Designing a minibinder against NapD

The target is the chaperone NapD from an unclassified Roseateles, possibly just one domain of it. The site consists mostly of beta strands, with some adjoining loop residues. The binder has 92 residues and meets this surface chiefly through helices 1 and 4.

Target sequence: MPAEMHIASVVVQVLPRLLDAAAAAVDRMPSARLHGRSASGKLVVTLDGNTAGEILDQVGELQGLPGVVNVALVYQHVEPEPEPEPCLQEEPRP

Starting binder: SLTLETIIRAVKELLERILKRILPGSYPERIAVLEYFGEYLRDDASDGEVDPEEIREIVKKALKNESPKTLEKVERIFYRLIEFFRFLRSLQ

Predicted structure:
């Protein structure tokens, strides 16, 4: 059941020698998508959640990965729960 | 790696997911938005001011059958995603 849709993109700074391991860990997170990495040890990751708490839990998981120095939130979008308010904006259909 | 194409793909994937929520039954329009937005991002070499009229025209061209309220919402999303795109480019 969809509630709100929360999307957050983060930059994960990782010690360079542990970058591949961190990327693999991100790939195992069911609600995370790895978009790319830089030679300087950055991973660009987008996180999905139904609540802000689910986003924060995943940020915490990333912060706990070996070699992760920092996790910075760089983009956020929240789409509200689809409301029955269509009755207020939609005219009744027959 | 964080190439231009990788960054464009990332931003388009975000837009696609948002559009599926906002426009669930409008597949051709979602495809058009993604295509026009992708071309906009590829051409965004100026890094200057985002032209609101250009954004409006792109959204109107793609979403021909949507309400003004929906057009405005997608325009706002474009603006935020362009900012995100430019941030990602700054990391290259």
């Amino acid at each position: 059941m969809p509630a709100e849709m929360h999307i957050a993109s983060v930059v994960v700074q990782v010690l360079p020698r542990l970058l591949d391991a961190a990327a693999a860990a991100v790939d195992r997170m069911p609600s995370a998508r790895l978009h790319g990495r830089s030679a300087s040890g950055k991973l660009v990751v987008t996180l999905d959640g139904n609540t802000a708490g689910e986003i924060l839990d995943q940020v915490g998981e990333l912060q706990g990965l070996p070699g992760v120095v920092n996790v910075a939130l760089v983009y956020q979008h929240v789409e509200p729960e689809p409301e029955p308010e269509p009755c207020l904006q939609e005219e009744p259909r027959p | 790696s964080l190439t231009l194409e990788t960054i464009i793909r990332a931003v388009k994937e975000l837009l696609e997911r948002i559009l599926k929520r906002i426009l669930p039954g409008s597949y051709p329009e979602r495809i058009a938005v993604l295509e026009y937005f992708g071309e906009y991002l590829r051409d965004d070499a100026s890094d200057g001011e985002v032209d609101p009229e250009e954004i409006r025209e792109i959204v109107k061209k793609a979403l021909k059958n949507e309400s003004p309220k929906t057009l405005e919402k997608v325009e706002r999303i474009f603006y935020r995603l362009i900012e995100f795109f430019r941030f990602l480019r700054s990391l290259q």

All structures and outcomes here are computed rather than measured. Each variant carries swaps in the binder and is compared with the parent sequence, the best design up to that point.

1. Problem: Is Glu54→Lys predicted to improve on the parent sequence? Solution: No, they are roughly equal. Neither side chain at this helix 3 position keeps contact with the target, which probably explains why reversing the charge matters little. The parent stays.

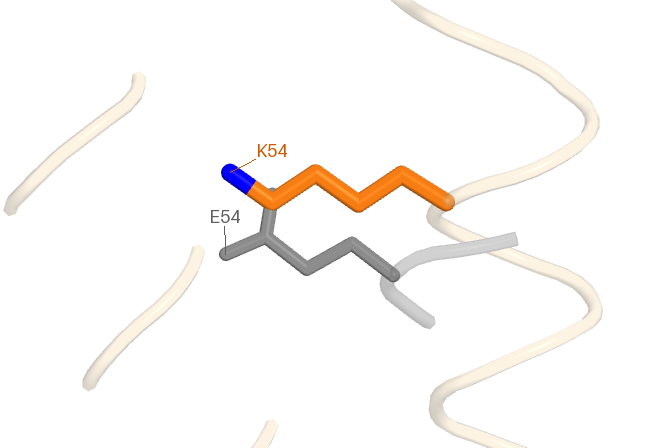
Glu54→Lys, with no target residue near enough to draw; close-ups show old side chains in gray, new ones in orange and target residues in blue. Dashes in these pictures mark polar contacts in a single prediction; only those that persist from model to model count as bonds in the text.

2. Problem: What is the binding verdict on Arg80→Gly? Solution: Favorable, with stronger predicted binding. On helix 4, arginine only grazes the target's Tyr75 and Gln76, and glycine grazes Tyr75. These contacts do not explain the gain, though a long, charged side chain may be a burden here. The swap is carried forward.

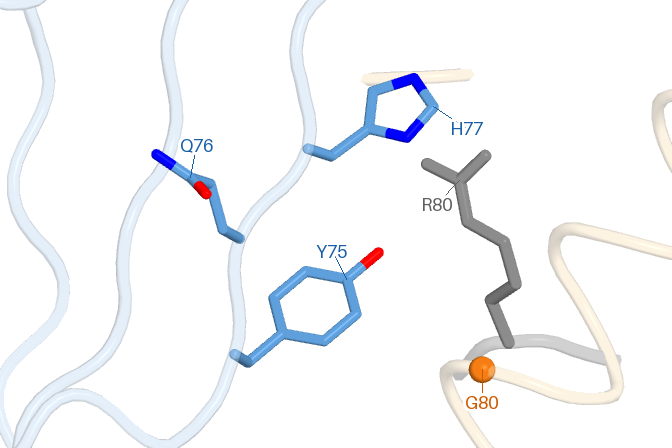
Arg80→Gly beside the target's Tyr75, Gln76 and His77.

3. Problem: Is Leu2→Glu/Arg9→Met a gain, a loss or neutral for binding? Solution: A predicted loss. Leu2, in the opening loop, rests against the target's Gly36 and Val44 and forms a backbone hydrogen bond with its Arg37. Glutamate keeps none of this. On helix 1, Met9 gives up only a faint touch on the target's His35. Losing the leucine is the likelier cause, but the swaps are not separated.

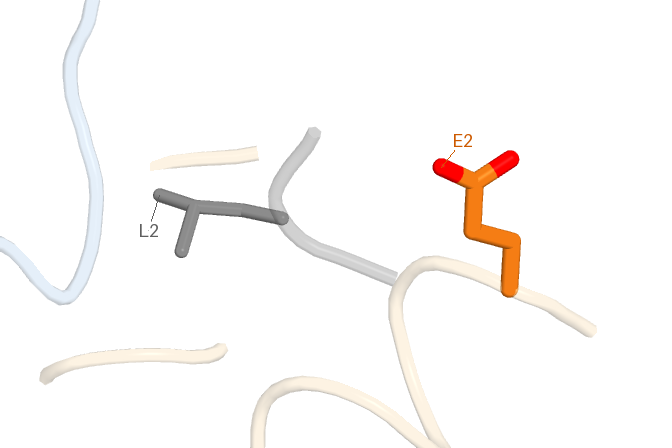
Leu2→Glu, with the old binder laid onto the new pose and no target residue near enough to draw.

4. Problem: Predict the consequence of Leu81→Arg/Phe87→Leu for target engagement. Solution: Probably weaker engagement. On helix 4, Leu81 lies against the target's Tyr75, which arginine hardly reaches. Leu87 keeps phenylalanine's partners, Val11 and Val74, and adds Val44, while the binder's Leu2 loses its backbone hydrogen bond. Either swap could be responsible.

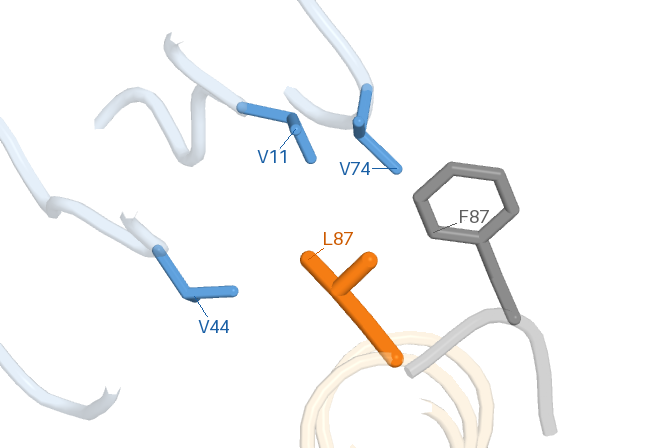
Phe87→Leu among the target's Val11, Val44 and Val74.

5. Problem: How does Ile77→Gln alter the interaction with the target? Solution: The predicted interaction is greatly diminished. The binder's Ile77, on helix 4, sits against the target's His77. With glutamine, the complex cannot be modelled with confidence, so its contacts are unknown. A polar amide may be a poor substitute for hydrophobic packing against that ring.

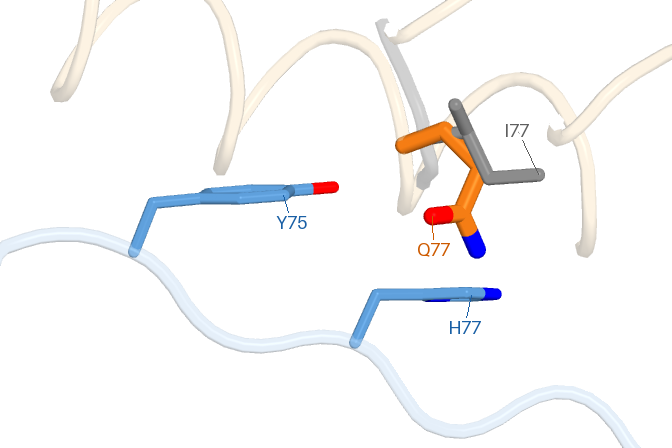
Ile77→Gln near the target's Tyr75 and His77.

6. Problem: Is Arg21→Asn expected to outdo the parent sequence? Solution: No, they are about level. Asparagine on helix 1 still meets the target's Met5 and Glu79, but loses arginine's contact with Pro82 and its hydrogen bond to the Pro80 backbone. New contacts elsewhere, including a salt bridge from the binder's Arg76 to the target's Glu81, may compensate. Arg21 stays.

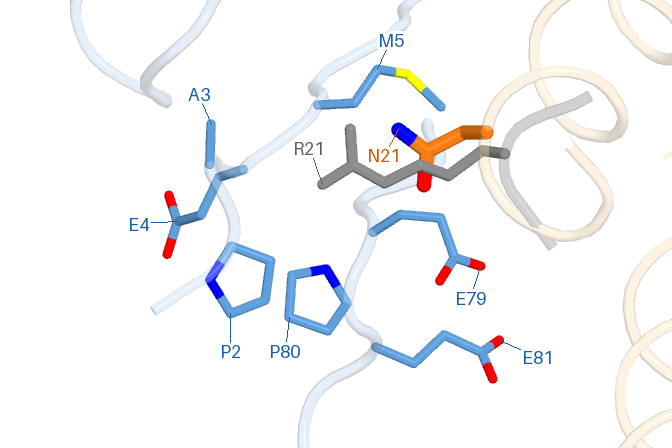
Arg21→Asn with the target's Met5, Glu79 and neighboring residues.

7. Problem: What is the verdict on Arg17→Lys? Solution: Favorable, as binding is predicted to strengthen. Both residues, on helix 1, touch the target's Ile7 and form a salt bridge with its Asp48. Arginine also comes close to the target's positive Arg33, whereas lysine avoids it and nestles against Asp48. Keeping the attraction while easing the repulsion plausibly explains the gain. Lys17 joins the parent sequence.

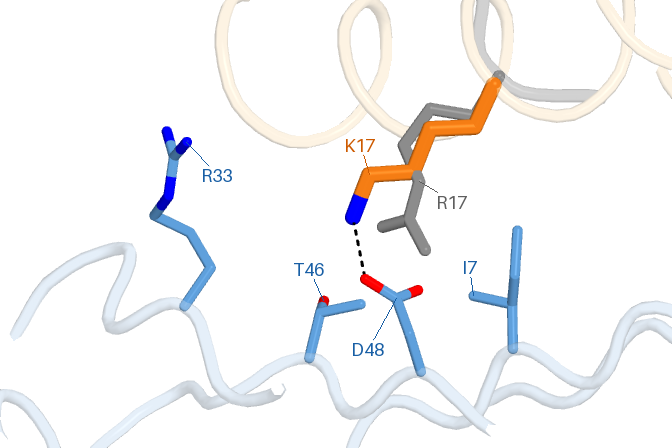
Arg17→Lys among the target's Ile7, Arg33, Thr46 and Asp48.

8. Problem: Label Phe87→Leu on its own as a gain, a loss or neutral. Solution: A predicted loss. Phenylalanine spans the target's Val11 and Val74, while leucine here reaches only Val74, although the binder's Leu91 picks up Val11. Both variants with Leu87 fare worse, suggesting that the broad ring suits this hydrophobic patch better.

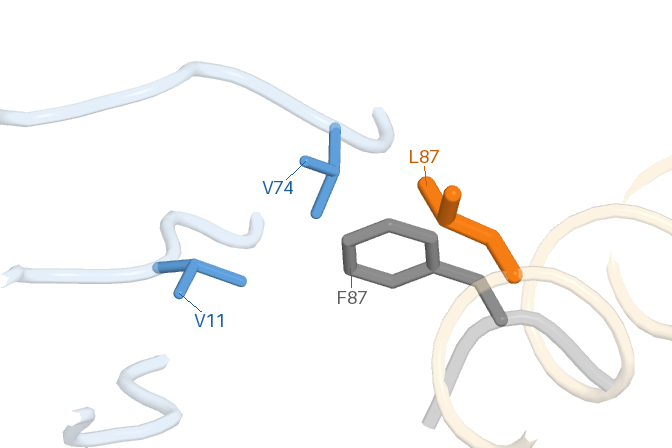
Phe87→Leu beside the target's Val11 and Val74.

9. Problem: What should Ala10→Trp do to target engagement? Solution: Probably weaken it. Alanine on helix 1 touches the target's His35. Tryptophan adds a hydrogen bond to that residue's backbone and reaches Gly36 and Val44, but the binder's Leu2 loses those same partners. The large ring appears to displace a useful neighbor.

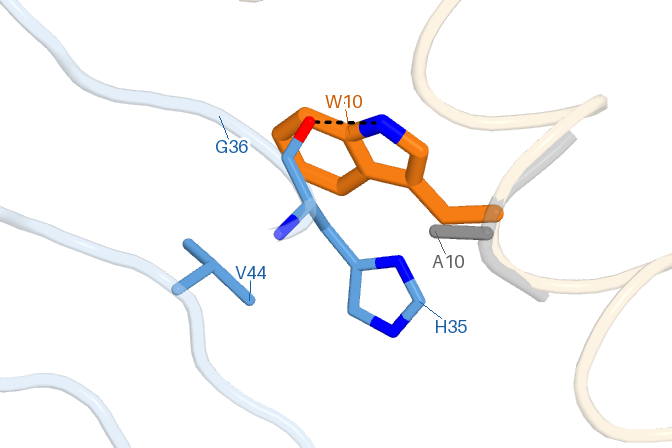
Ala10→Trp with the target's His35, Gly36 and Val44.

10. Problem: State how Leu14→Glu/Ser26→Asn affects the interaction. Solution: It is predicted to be diminished. On helix 1, glutamate keeps leucine's contacts with the target's Thr46 and Tyr75, adds Ile7 and forms a hydrogen bond with Ser9. Loop position 26 has no lasting target contact either way. Burying a charge may cost more than the new bond repays, though that swap is not tested alone.

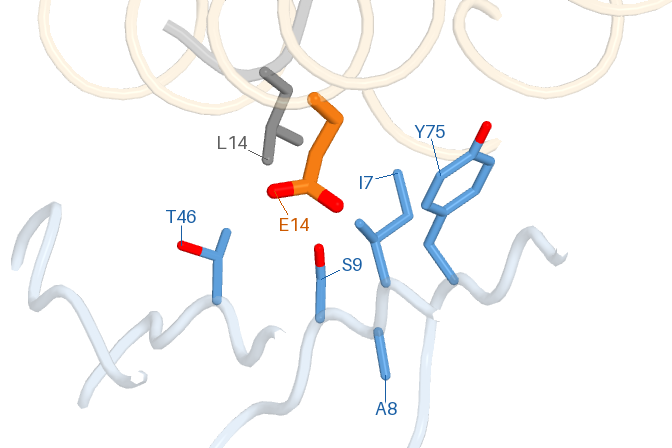
Leu14→Glu among the target's Ile7, Ser9, Thr46 and Tyr75.

11. Problem: Is Pro28→Trp/Leu81→Met a predicted improvement on the parent sequence? Solution: No, a large step backward. Position 28, on helix 2, stays clear of the target, and Met81 meets the target's Tyr75 as leucine does. The binder's Leu14 shifts from Thr46 to Ile7 on the target. Such modest changes do not explain the drop, and neither swap can be singled out.

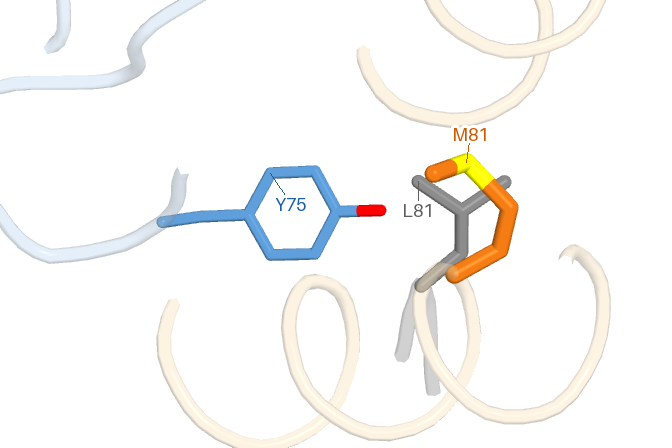
Leu81→Met beside the target's Tyr75.

12. Problem: What is the binding verdict on Ser1→Pro/Glu13→Ala? Solution: Unfavorable, with weaker predicted binding. Position 1 only skims the target in either form. Glu13, on helix 1, makes a salt bridge with the target's Arg33, while alanine merely brushes His35. The missing charge pair is a likely cause, although proline may contribute.

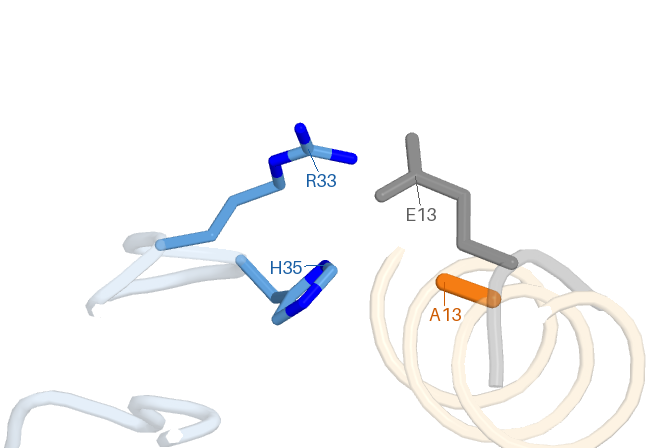
Glu13→Ala near the target's Arg33 and His35.

13. Problem: Does Lys17→Ile count as a gain, a loss or neutral? Solution: A large predicted loss. Isoleucine still touches the target's Ile7 but cannot form the salt bridge with Asp48. Alongside the arginine result, this suggests that position 17 needs a positive charge that reaches Asp48, preferably without approaching Arg33.

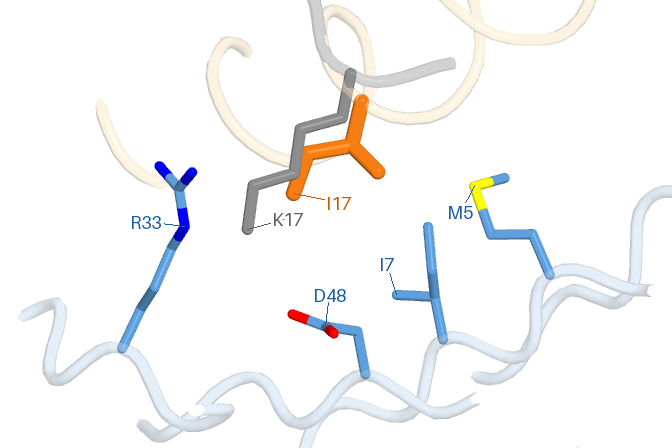
Lys17→Ile among the target's Met5, Ile7, Arg33 and Asp48.

14. Problem: Predict the effect of Pro28→Ala/Lys73→Leu on engagement. Solution: It is probably weaker. Lys73, on helix 4, forms a salt bridge with the target's Glu79, which leucine scarcely contacts. Position 28 again stays off the target. The lost bridge is the visible cost, but replacing proline could also affect the binder's fold.

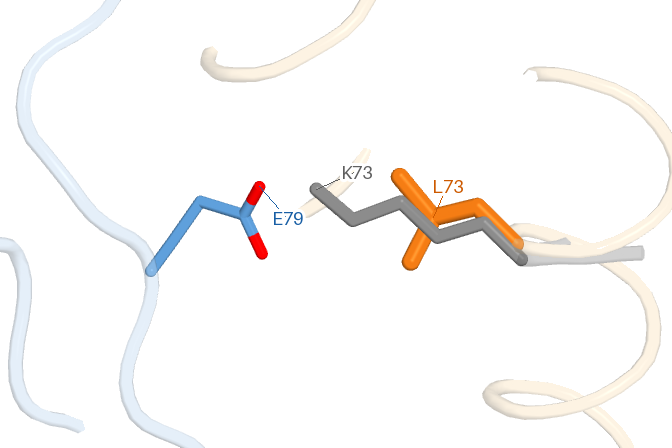
Lys73→Leu beside the target's Glu79.

15. Problem: How does Arg30→Lys/Leu91→Lys change the interaction? Solution: It is sharply diminished in the prediction. On helix 2, Lys30 loses arginine's salt bridge to the target's Glu91. On helix 4, the binder's Leu91 leans on the target's Lys42, while Lys91 makes only slight contact, perhaps because like charges repel. Both losses could matter.

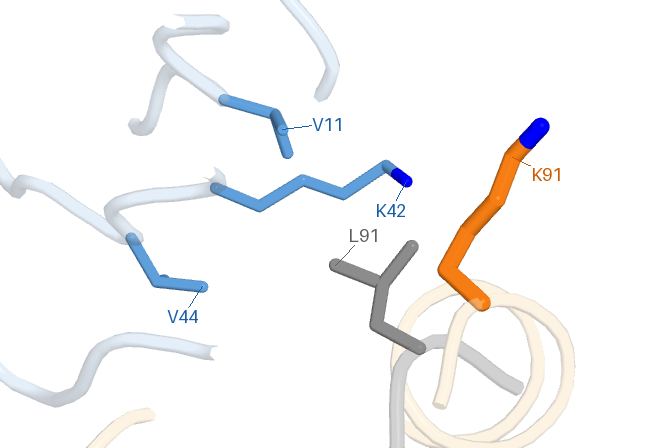
Leu91→Lys near the target's Val11, Lys42 and Val44.

16. Problem: Is Leu2→Ala expected to improve on the parent sequence? Solution: No, it falls far behind. Leucine contacts the target's Gly36, Arg37, Ser38 and Val44 and makes the backbone hydrogen bond with Arg37. Alanine, like glutamate earlier, holds none of these steadily. A sizable hydrophobic side chain seems to anchor this loop so that its backbone can pair with the target.

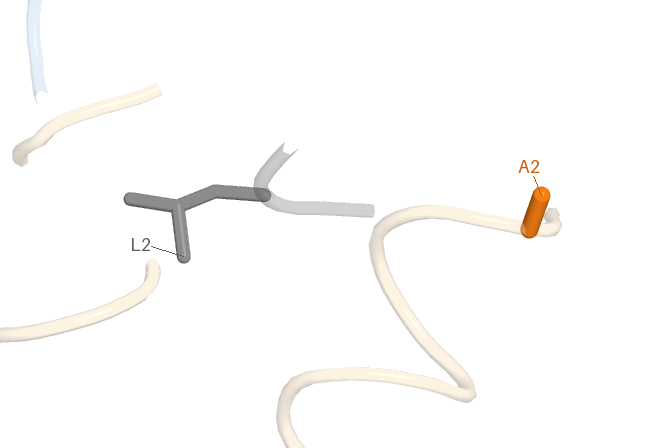
Leu2→Ala, with the old binder laid onto the new pose and no target residue near enough to draw.

17. Problem: What is the verdict on Phe78→Met/Phe84→Tyr? Solution: Favorable, with tighter binding predicted. Both lie on helix 4, where position 78 has no lasting target contact. Tyr84 keeps phenylalanine's contacts with the target's Ser9, Val74 and Tyr75 and adds a hydrogen bond to Ser9. That bond is an appealing explanation, but Met78 may share the credit. Both swaps are carried forward.

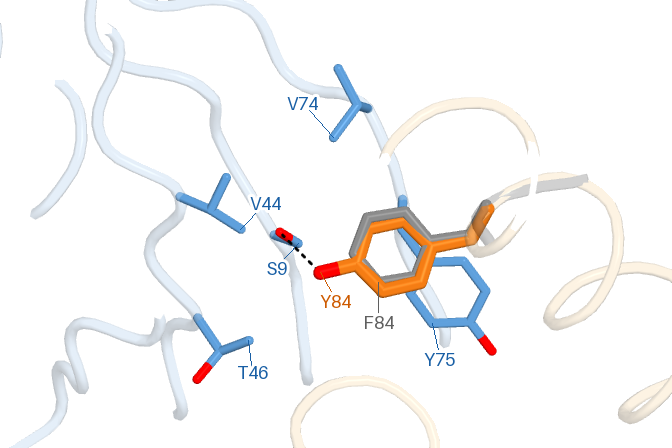
Phe84→Tyr with the target's Ser9, Val74, Tyr75 and neighboring residues.

18. Problem: Label Leu88→Tyr as a gain, a loss or neutral. Solution: A large predicted loss. Both side chains, on helix 4, press against the target's Val44, so the contacts alone do not explain it. Tyrosine may be too bulky or too polar for this spot.

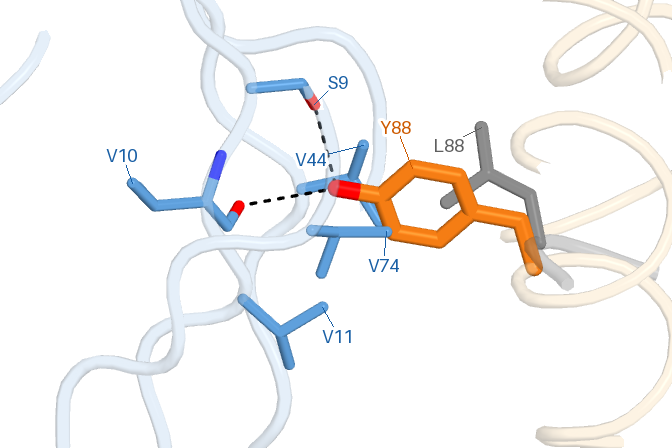
Leu88→Tyr near the target's Ser9, Val11, Val44 and Val74.

The best design overall carries Arg17→Lys/Phe78→Met/Arg80→Gly/Phe84→Tyr. It is predicted to bind far better than the starting design, with a confidently modelled interface.

Final binder: SLTLETIIRAVKELLEKILKRILPGSYPERIAVLEYFGEYLRDDASDGEVDPEEIREIVKKALKNESPKTLEKVERIMYGLIEYFRFLRSLQ

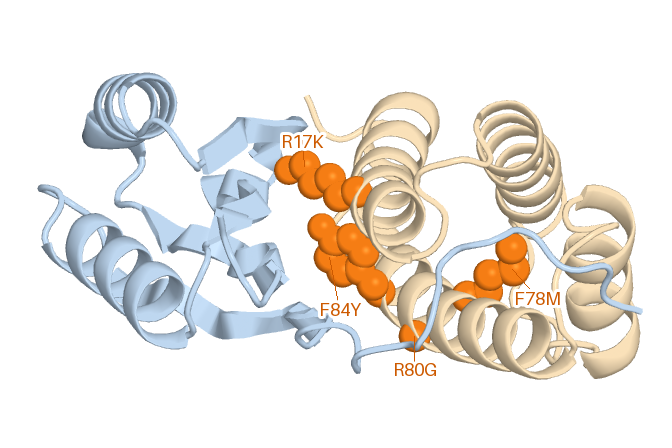
The final complex, with the target in pale blue, the binder in pale orange and side chains that differ from the start as orange spheres.

The predictions favor a binder that covers NapD's strands with well-fitted hydrophobic side chains. Single swaps support Leu2 and Leu88 at the target's Val44, Ile77 at its His77, Phe87 at its Val74 and a small Ala10 at its His35. Paired swaps suggest, less firmly, keeping leucine at binder positions 14, 81 and 91.

Polar groups are favored where they have a matching partner. The clearest case is Lys17 with the target's Asp48. Glu13 with the target's Arg33, Lys73 with its Glu79 and Tyr84 with its Ser9 also look useful, although none is tested alone. Glycine is preferred to arginine at binder position 80, while positions 21 and 54 tolerate the swaps tried.

The predictions argue against polar or charged replacements at hydrophobic contacts, large rings at positions 10 and 88, smaller side chains at 2 and 87, and removing the positive charge at 17.